Side-chain swaps in a nanobody against ribosomal protein uS8

The target is bacterial small ribosomal subunit protein uS8.

Target sequence: MTDPIADMLTRIRNANVVYRETVDVPASRMKRAIAQILKEEGFIRDYELVEDGKQGIIRLHLKYGPNRERVISGLKRISRPGLRVYAGYEELPRVLGGLGIAVLSTSKGIMTEKRARQEHIGGEVLCYVW

Starting nanobody binder, numbered sequentially: QVQLQESGGGLVQAGGSLRLSCAASGSTSGISFMGWYRQAPGKEREFVAGILGGWRISYADSVKGRFTISRDNDTVYLQMNSLKPEDTAVYYCAATLNARSIDEGFNFYWGQGTQVTVSS

Modelled complex:
């Protein structure tokens, strides 16, 4: 696996396009942090850790509106192995005027650009979700 | 291809109100975001208000409490109350389609713009 975050985002995107109720991804600390952010920001209903005798599985419960509206409109991988993308505090991205989020890896953990702005720190821009 | 047509701009005295509307036509079935940006002379285009997914709404801090965005199918509206001279700008309707992959960025469609002038 050359980019586990891209794998997670692709699995979510593929499940979302066909209106699946859930999507499973191989667990990791970073992916759990991303899932928690998606839940807190209202992009997914919930997630849970499912034991599989290995590293575990994160099961994300996808969210749709009453008219089959996709709550997640898109996900974009920003920083990749081989081409890392960083933003300083003064250059933190804003996705669709704040309707979307940017997820960053910072010295204080994985967080959104909103929280990074409050903490006055920058970091590696992992992905956008909107 | 998506086409956006704005209407409702004009000249108004400070404290007045205007209602902008924007109708999308063409291949609109994949529109996920509709919103308003504005550009004053000599400044960069800036976000004003937007709706994503039909229910998530955001406003620029400078317009919160004064402007209200709403969407009905492929038409988006901006009710602008308590207008200030600082709101003078060309207002652009914007739309984006659902992304097709994790590598795809935003593909914005823009209207031609409608002038809003607020006199003191």
């Amino acid at each position: 696996m050359t980019d586990p975050i891209a794998d997670m985002l692709t699995r979510i995107r593929n499940a979302n396009v066909v209106y699946r109720e859930t999507v499973d991804v191989p667990a990791s600390r970073m992916k759990r942090a991303i899932a928690q952010i998606l839940k807190e920001e209202g992009f997914i209903r919930d997630y849970e850790l499912v034991e599989d005798g290995k590293q575990g599985i994160i099961r994300l419960h996808l969210k749709y509106g009453p008219n089959r509206e996709r709550v997640i409109s898109g996900l974009k991988r920003i920083s990749r192995p081989g081409l890392r993308v960083y933003a300083g505090y003064e250059e933190l991205p804003r996705v669709l005027g704040g309707l979307g989020i940017a997820v960053l890896s910072t010295s204080k953990g994985i967080m959104t650009e909103k929280r990074a702005r409050q903490e006055h720190i920058g970091g590696e821009v992992l992905c956008y979700v909107w | 291809q998506v086409q956006l047509q704005e209407s409702g701009g004009g000249l108004v005295q400070a404290g007045g109100s205007l209602r902008l509307s924007c109708a999308a036509s063409g291949s609109t079935s994949g529109i996920s975001f509709m919103g308003w940006y504005r550009q004053a002379p000599g400044k960069e285009r800036e976000f004003v208000a937007g709706i994503l997914g039909g229910w998530r709404i955001s406003y620029a801090d400078s317009v919160k409490g004064r402007f209200t965005i709403s969407r009905d199918n492929d038409t988006v509206y901006l009710q602008m109350n308590s207008l200030k001279p600082e709101d003078t700008a060309v207002y652009y309707c914007a739309a984006t389609l659902n992304a097709r992959s994790i590598d795809e960025g935003f593909n914005f469609y823009w209207g031609q713009g409608t002038q809003v002038t607020v006199s003191s």

Nothing here is measured: both the structures and the effects on binding are computed predictions.

Q: What happens to binding if the binder takes S101G and F108Q?

A: Predicted binding is roughly unchanged. Binder residue 101 only grazes target Arg13 and Leu75, as serine or glycine. Gln108 gives up most of Phe108's contact with target Leu96, while binder Glu104 gains a backbone hydrogen bond to target Lys76. The start remains the reference, the design on which the next step builds.

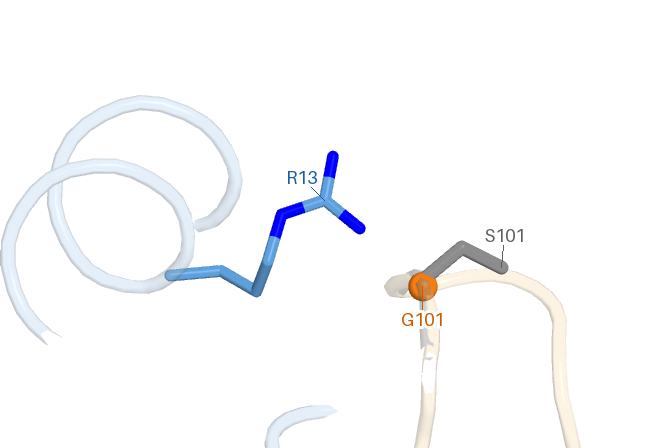
S101G beside target Arg13, with the old side chain gray, the new one orange and the target blue. Only one of the repeated predictions is pictured each time, with dashes for its possible hydrogen bonds; some don't hold up in repeat predictions, and the text doesn't count them.

Q: Does the variant with F106Y and F108S bind less or more avidly than the reference?

A: About equally avidly, by prediction, so neither swap stays. Binder Tyr106 rests against target Val95, Leu96 and Trp130, as the phenylalanine does. Binder residues 108 and 52 both lose their packing against target Leu96, suggesting those contacts are dispensable.

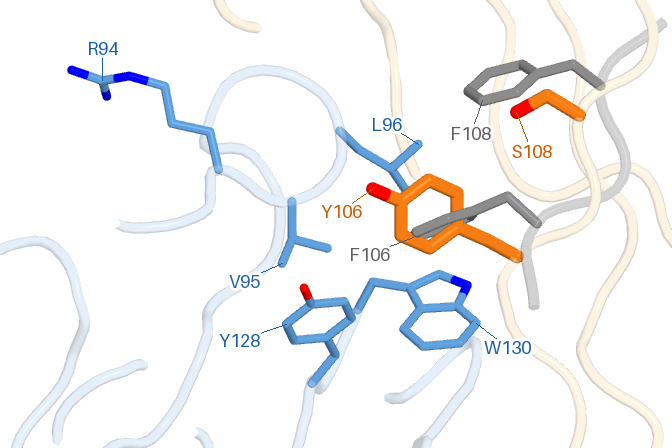
F106Y and F108S near target Val95, Leu96 and Trp130.

Q: Does N98Y disrupt association with the target?

A: No, predicted association improves. Binder Asn98, in CDR3, hardly reaches target Arg70 and Ser73, whereas tyrosine packs against both. Its broad ring probably supplies contact surface that the short amide cannot. This variant becomes the reference.

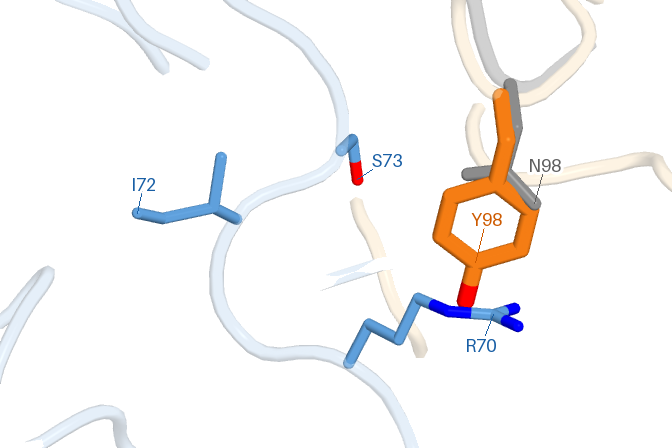
N98Y beside target Arg70, Ile72 and Ser73.

Q: What happens if we go with G54S and D103Y?

A: Predicted binding improves, and both swaps join the reference. In CDR2, where Gly54 has no lasting contact, binder Ser54 hydrogen-bonds to target Glu69 through backbone and side chain. Binder Tyr103 trades the aspartate's salt bridge to target Arg80 for packing against Arg77 and Arg80. Binder Trp55 also settles onto target Phe43, and binder Arg56 forms a salt bridge with target Glu41. This step cannot divide the credit between the swaps.

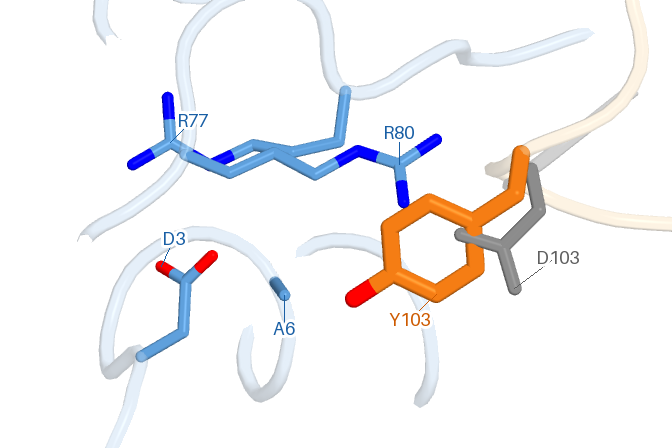
D103Y beside target Arg77 and Arg80.

Q: With I57T and S101A, is binding less or more avid?

A: Less avid, in the prediction, so the reference stands. Before and after, binder residue 57 just brushes target Leu99, and residue 101 target Arg13 and Leu75, which explains little. The cost may be indirect: binder Trp55 leaves target Phe43, and binder Arg56 loses its salt bridge to target Glu41.

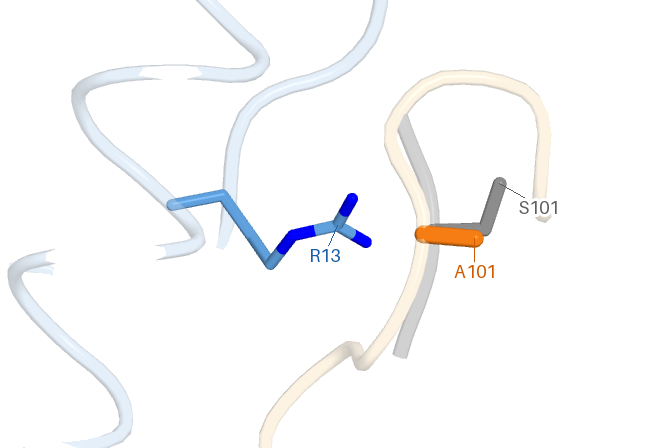
S101A beside target Arg13.

Q: Does F108L disrupt association?

A: No, modelled association is essentially unaffected. The smaller leucine only skims target Leu96, where binder Phe108 packs, again suggesting that this ring adds little. The reference keeps Phe108.

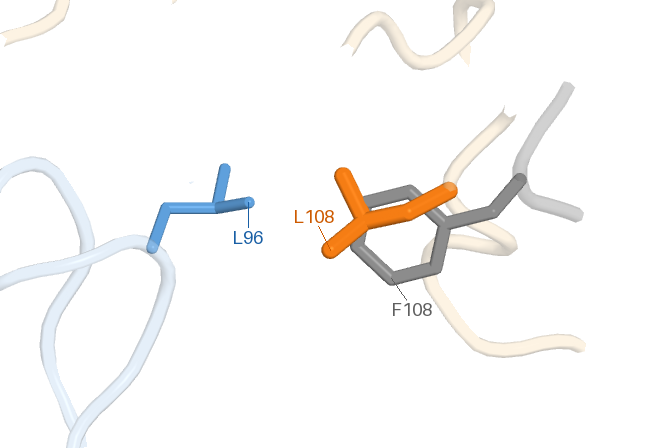
F108L beside target Leu96.

Q: What happens to binding with G50Y and F106W?

A: It is predicted to get far weaker, and both swaps are dropped. In the reference, binder Gly50 lightly touches target Leu99, and binder Phe106 covers target Val95, Leu96 and Trp130. The variant cannot be placed reliably on the target, so its contacts are unknown. Crowding by either larger side chain is plausible, but only a guess.

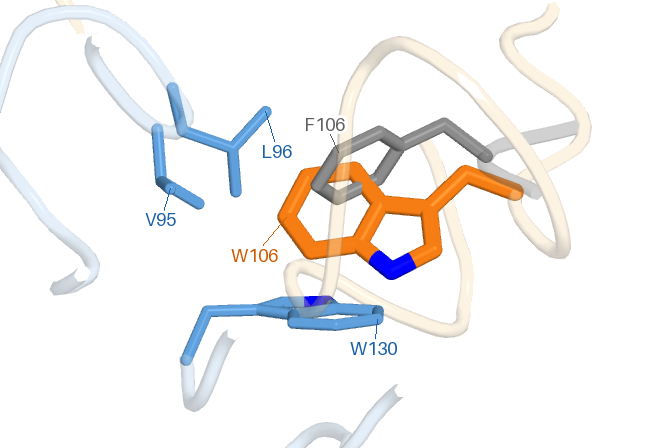
F106W, with the variant laid onto the reference's pose, near target Val95, Leu96 and Trp130.

Q: Do S54N and A99Q give a less or more avid binder?

A: A less avid one is predicted, so neither is kept. Binder Asn54 still hydrogen-bonds to target Glu69 and now packs against it, but the backbone bond is gone. Binder Gln99 stays on target Trp130 and adds contacts with target Arg13, Gly74 and Leu75, yet lacks Ala99's backbone pairing with target Ser73. Binder Trp55 also leaves target Phe43. The new contacts apparently fail to repay these losses.

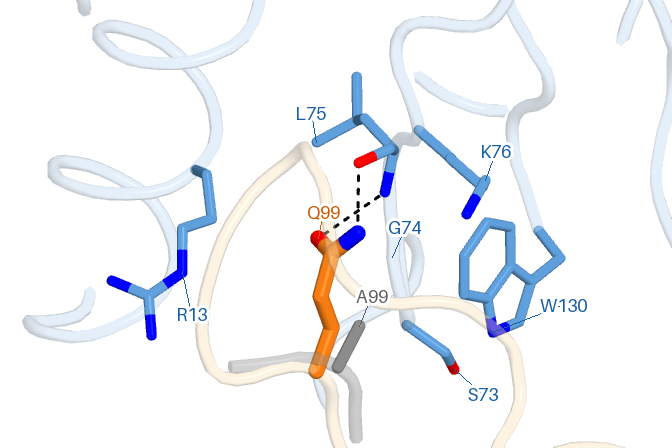
A99Q among target Arg13, Ser73, Gly74, Leu75 and Trp130.

Q: Do A99I and Y103D disrupt association?

A: Yes, predicted association weakens, and the reference stands. Like alanine, binder Ile99 pairs with the backbone of target Ser73 and lies against target Trp130. Binder Asp103 exchanges packing on target Arg77 and Arg80 for a salt bridge to Arg80. Binder Tyr98 gains a hydrogen bond to target Asn16, but binder Arg100 approaches target Arg70, and repulsion between these positive charges may contribute.

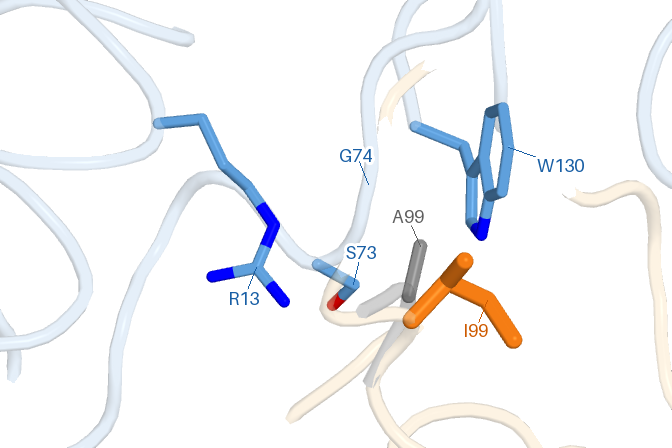
A99I near target Arg13, Ser73 and Trp130.

Q: What happens if we go with Y103I?

A: Very little, by prediction, and the reference keeps Tyr103. Binder Ile103 abandons the packing against target Arg77 and Arg80 and merely grazes target Lys76. The ring therefore seems unnecessary.

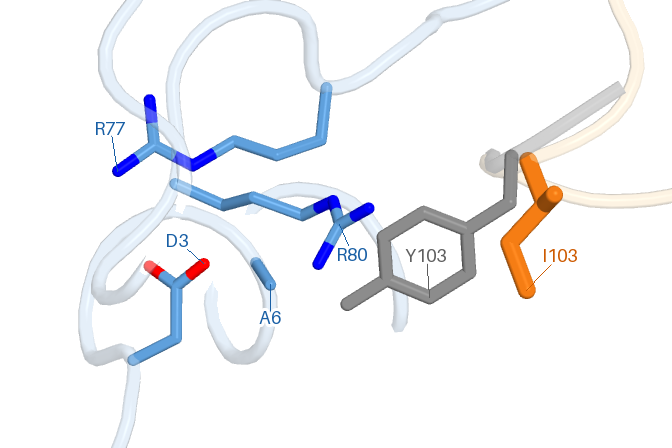
Y103I near target Arg77 and Arg80.

Q: Does the variant with I57V and S58I bind less or more avidly?

A: Less avidly, as modelled, so it is set aside. Binder residue 57 remains at the edge of target Leu99. Binder Ile58 spreads its packing from target Leu99 onto Gly97 and Gly98, but has no hydroxyl to make Ser58's hydrogen bond to the Gly97 backbone. Binder Trp55 again leaves target Phe43. Branched bulk against this target loop may displace CDR2.

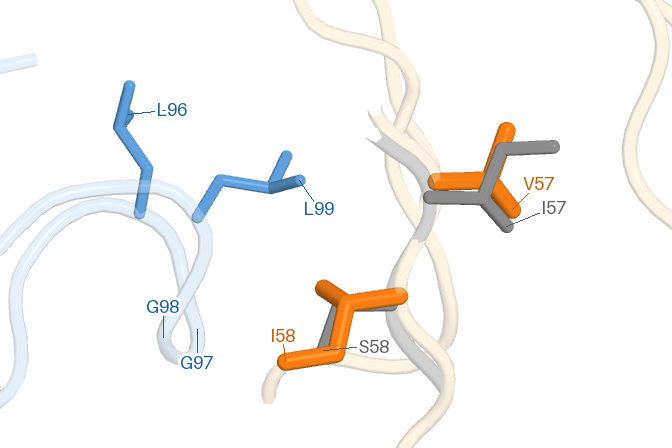
S58I and I57V beside target Gly97, Gly98 and Leu99.

Q: Does L52I disrupt association?

A: Yes, association is predicted to weaken, so binder Leu52 stays. Both isomers contact target Leu99 and Trp130, but their neighbours rearrange. Binder Trp55 trades packing on target Phe43 and Val71 for a hydrogen bond to Glu69. Binder Arg56 trades its salt bridge with target Glu41 for a bond to the Val71 backbone. Branching nearer the main chain probably shifts the loop.

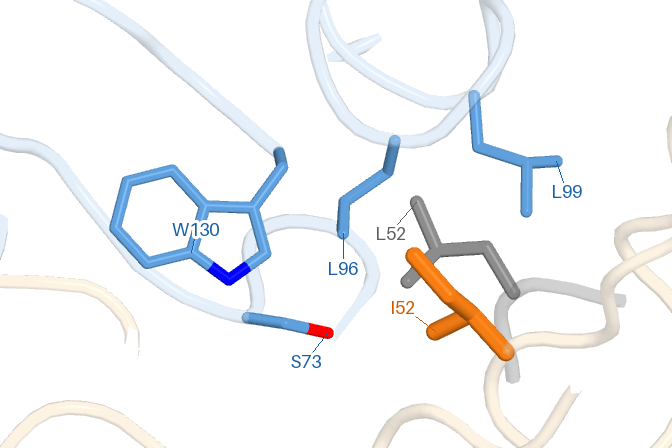
L52I near target Leu99 and Trp130.

Q: What happens to binding with S58G and F106P?

A: It is predicted to improve, and this variant becomes the reference. Binder Gly58 loses the hydrogen bond to target Gly97 and most contact with target Leu99. Binder Pro106 covers target Val95, Leu96 and Trp130, as phenylalanine does. Binder Ser32 and the Gly105 backbone gain hydrogen bonds to target Ser73 and Lys76, respectively. Binder Ile102 reaches target Arg13, while binder Arg56 leaves target Phe43. Less bulk and a stiffer CDR3 may seat the binder better, though neither swap is tested alone.

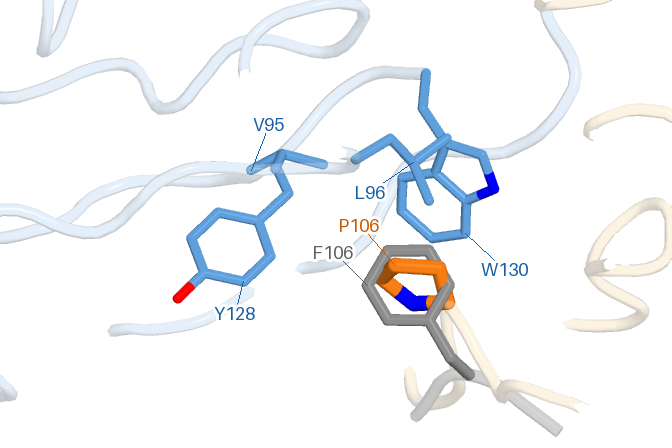
F106P against target Val95, Leu96 and Trp130.

Q: With A99M and F108Y, is binding less or more avid?

A: Predicted avidity is about equal, so neither swap stays. Binder Met99 keeps the backbone pairing with target Ser73, but its packing moves from target Trp130 to Arg13, Ser73, Gly74 and Leu75. Binder Tyr108 preserves the contact with target Leu96, and binder Tyr98 gains a hydrogen bond to target Asn16. Wider contact brings no evident benefit.

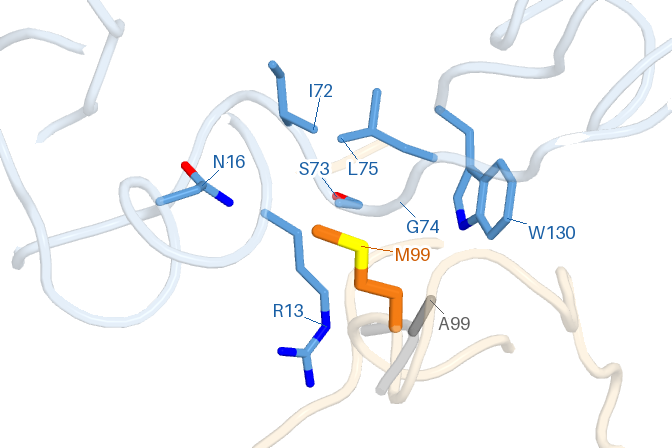
A99M among target Arg13, Ser73, Gly74 and Leu75.

Q: Do Y103D and F108P disrupt association?

A: No, computed association hardly moves, and the reference stands. Binder Asp103 replaces ring packing with a salt bridge to target Arg80, and binder Pro108 lets go of target Leu96. Binder Ile102, Gly105 and Pro106 lose contacts with target Arg13, Lys76 and Val95, respectively. A new hydrogen bond from binder Tyr98 to the backbone of target Arg70 may compensate.

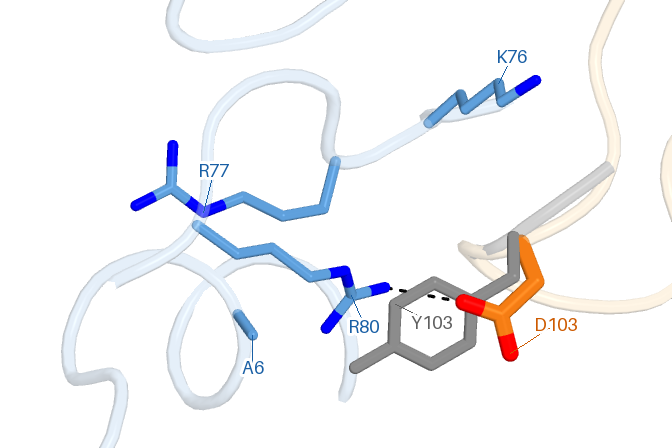
Y103D near target Lys76, Arg77 and Arg80.

Q: What happens if we go with S32N and Y103N?

A: Predicted binding stays about level, and neither is adopted. In CDR1, binder Asn32 keeps the hydrogen bond to target Ser73 and adds packing there. Binder Asn103 hydrogen-bonds to target Arg80 in place of the ring's packing. Binder Tyr98 gains a bond to the backbone of target Arg70, while binder Trp55 loses one to that of target Val71. Binder Gly105 and Pro106 again lose their contacts with target Lys76 and Val95.

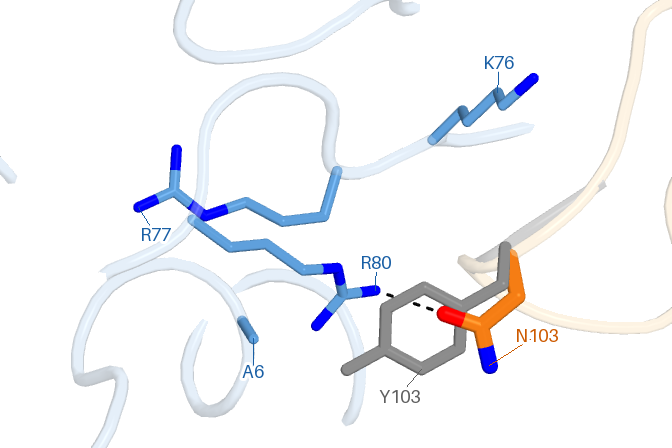
Y103N near target Arg77 and Arg80.

Q: Does the variant with L97I and Y103R bind less or more avidly?

A: About equally avidly, by prediction, leaving the reference unchanged. Binder Ile97 loses leucine's faint contact with target Trp130, and binder Arg103 replaces ring packing with a like charge near target Arg80. Binder Trp55, Gly105 and Pro106 lose the same contacts as in the previous step. Position 103 seems to tolerate even an unfavorable charge.

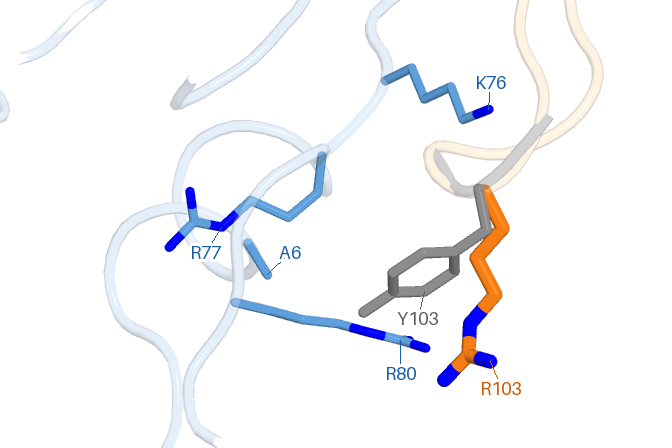
Y103R near target Arg77 and Arg80.

The best design carries G54S, S58G, N98Y, D103Y and F106P, and is predicted to bind far better than the start.

Final sequence: QVQLQESGGGLVQAGGSLRLSCAASGSTSGISFMGWYRQAPGKEREFVAGILGSWRIGYADSVKGRFTISRDNDTVYLQMNSLKPEDTAVYYCAATLYARSIYEGPNFYWGQGTQVTVSS

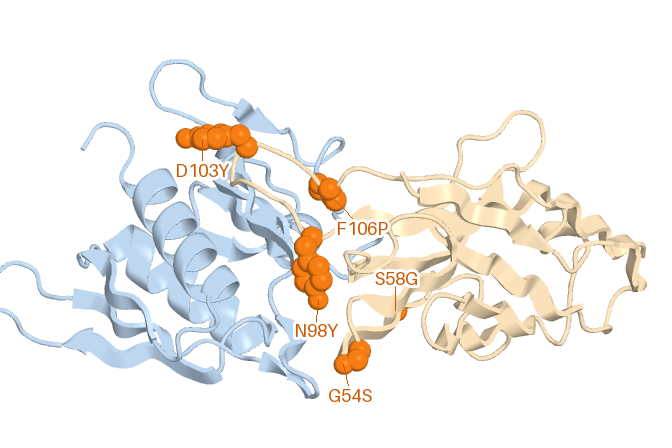
The final complex, with the target pale blue, the binder pale orange and the side chains that differ from the start as orange spheres.

The predictions favor a binder that covers the target's hydrophobic Val95, Leu96, Leu99 and Trp130 with nonpolar side chains, here Phe33, Phe47, Leu52 and Pro106. Binder Ala99 and Ile102 pair their backbones with target Ser73 and Arg77. Alanine suffices at 99: the methionine variant holds level, while those with glutamine or isoleucine fare worse, each alongside another swap. The clearest single gain is binder Tyr98 against target Arg70 and Ser73.

In CDR2, they favor leucine over isoleucine at 52, Ser54 bonding to target Glu69, aromatic Trp55 on target Phe43, and positive Arg56 beside target Glu41. Binder Gly58 is favored together with Pro106. They disfavor swaps that pull Trp55 off its target contact, and above all the combined bulk of G50Y and F106W. Binder positions 103 and 108 accept varied side chains with little predicted effect.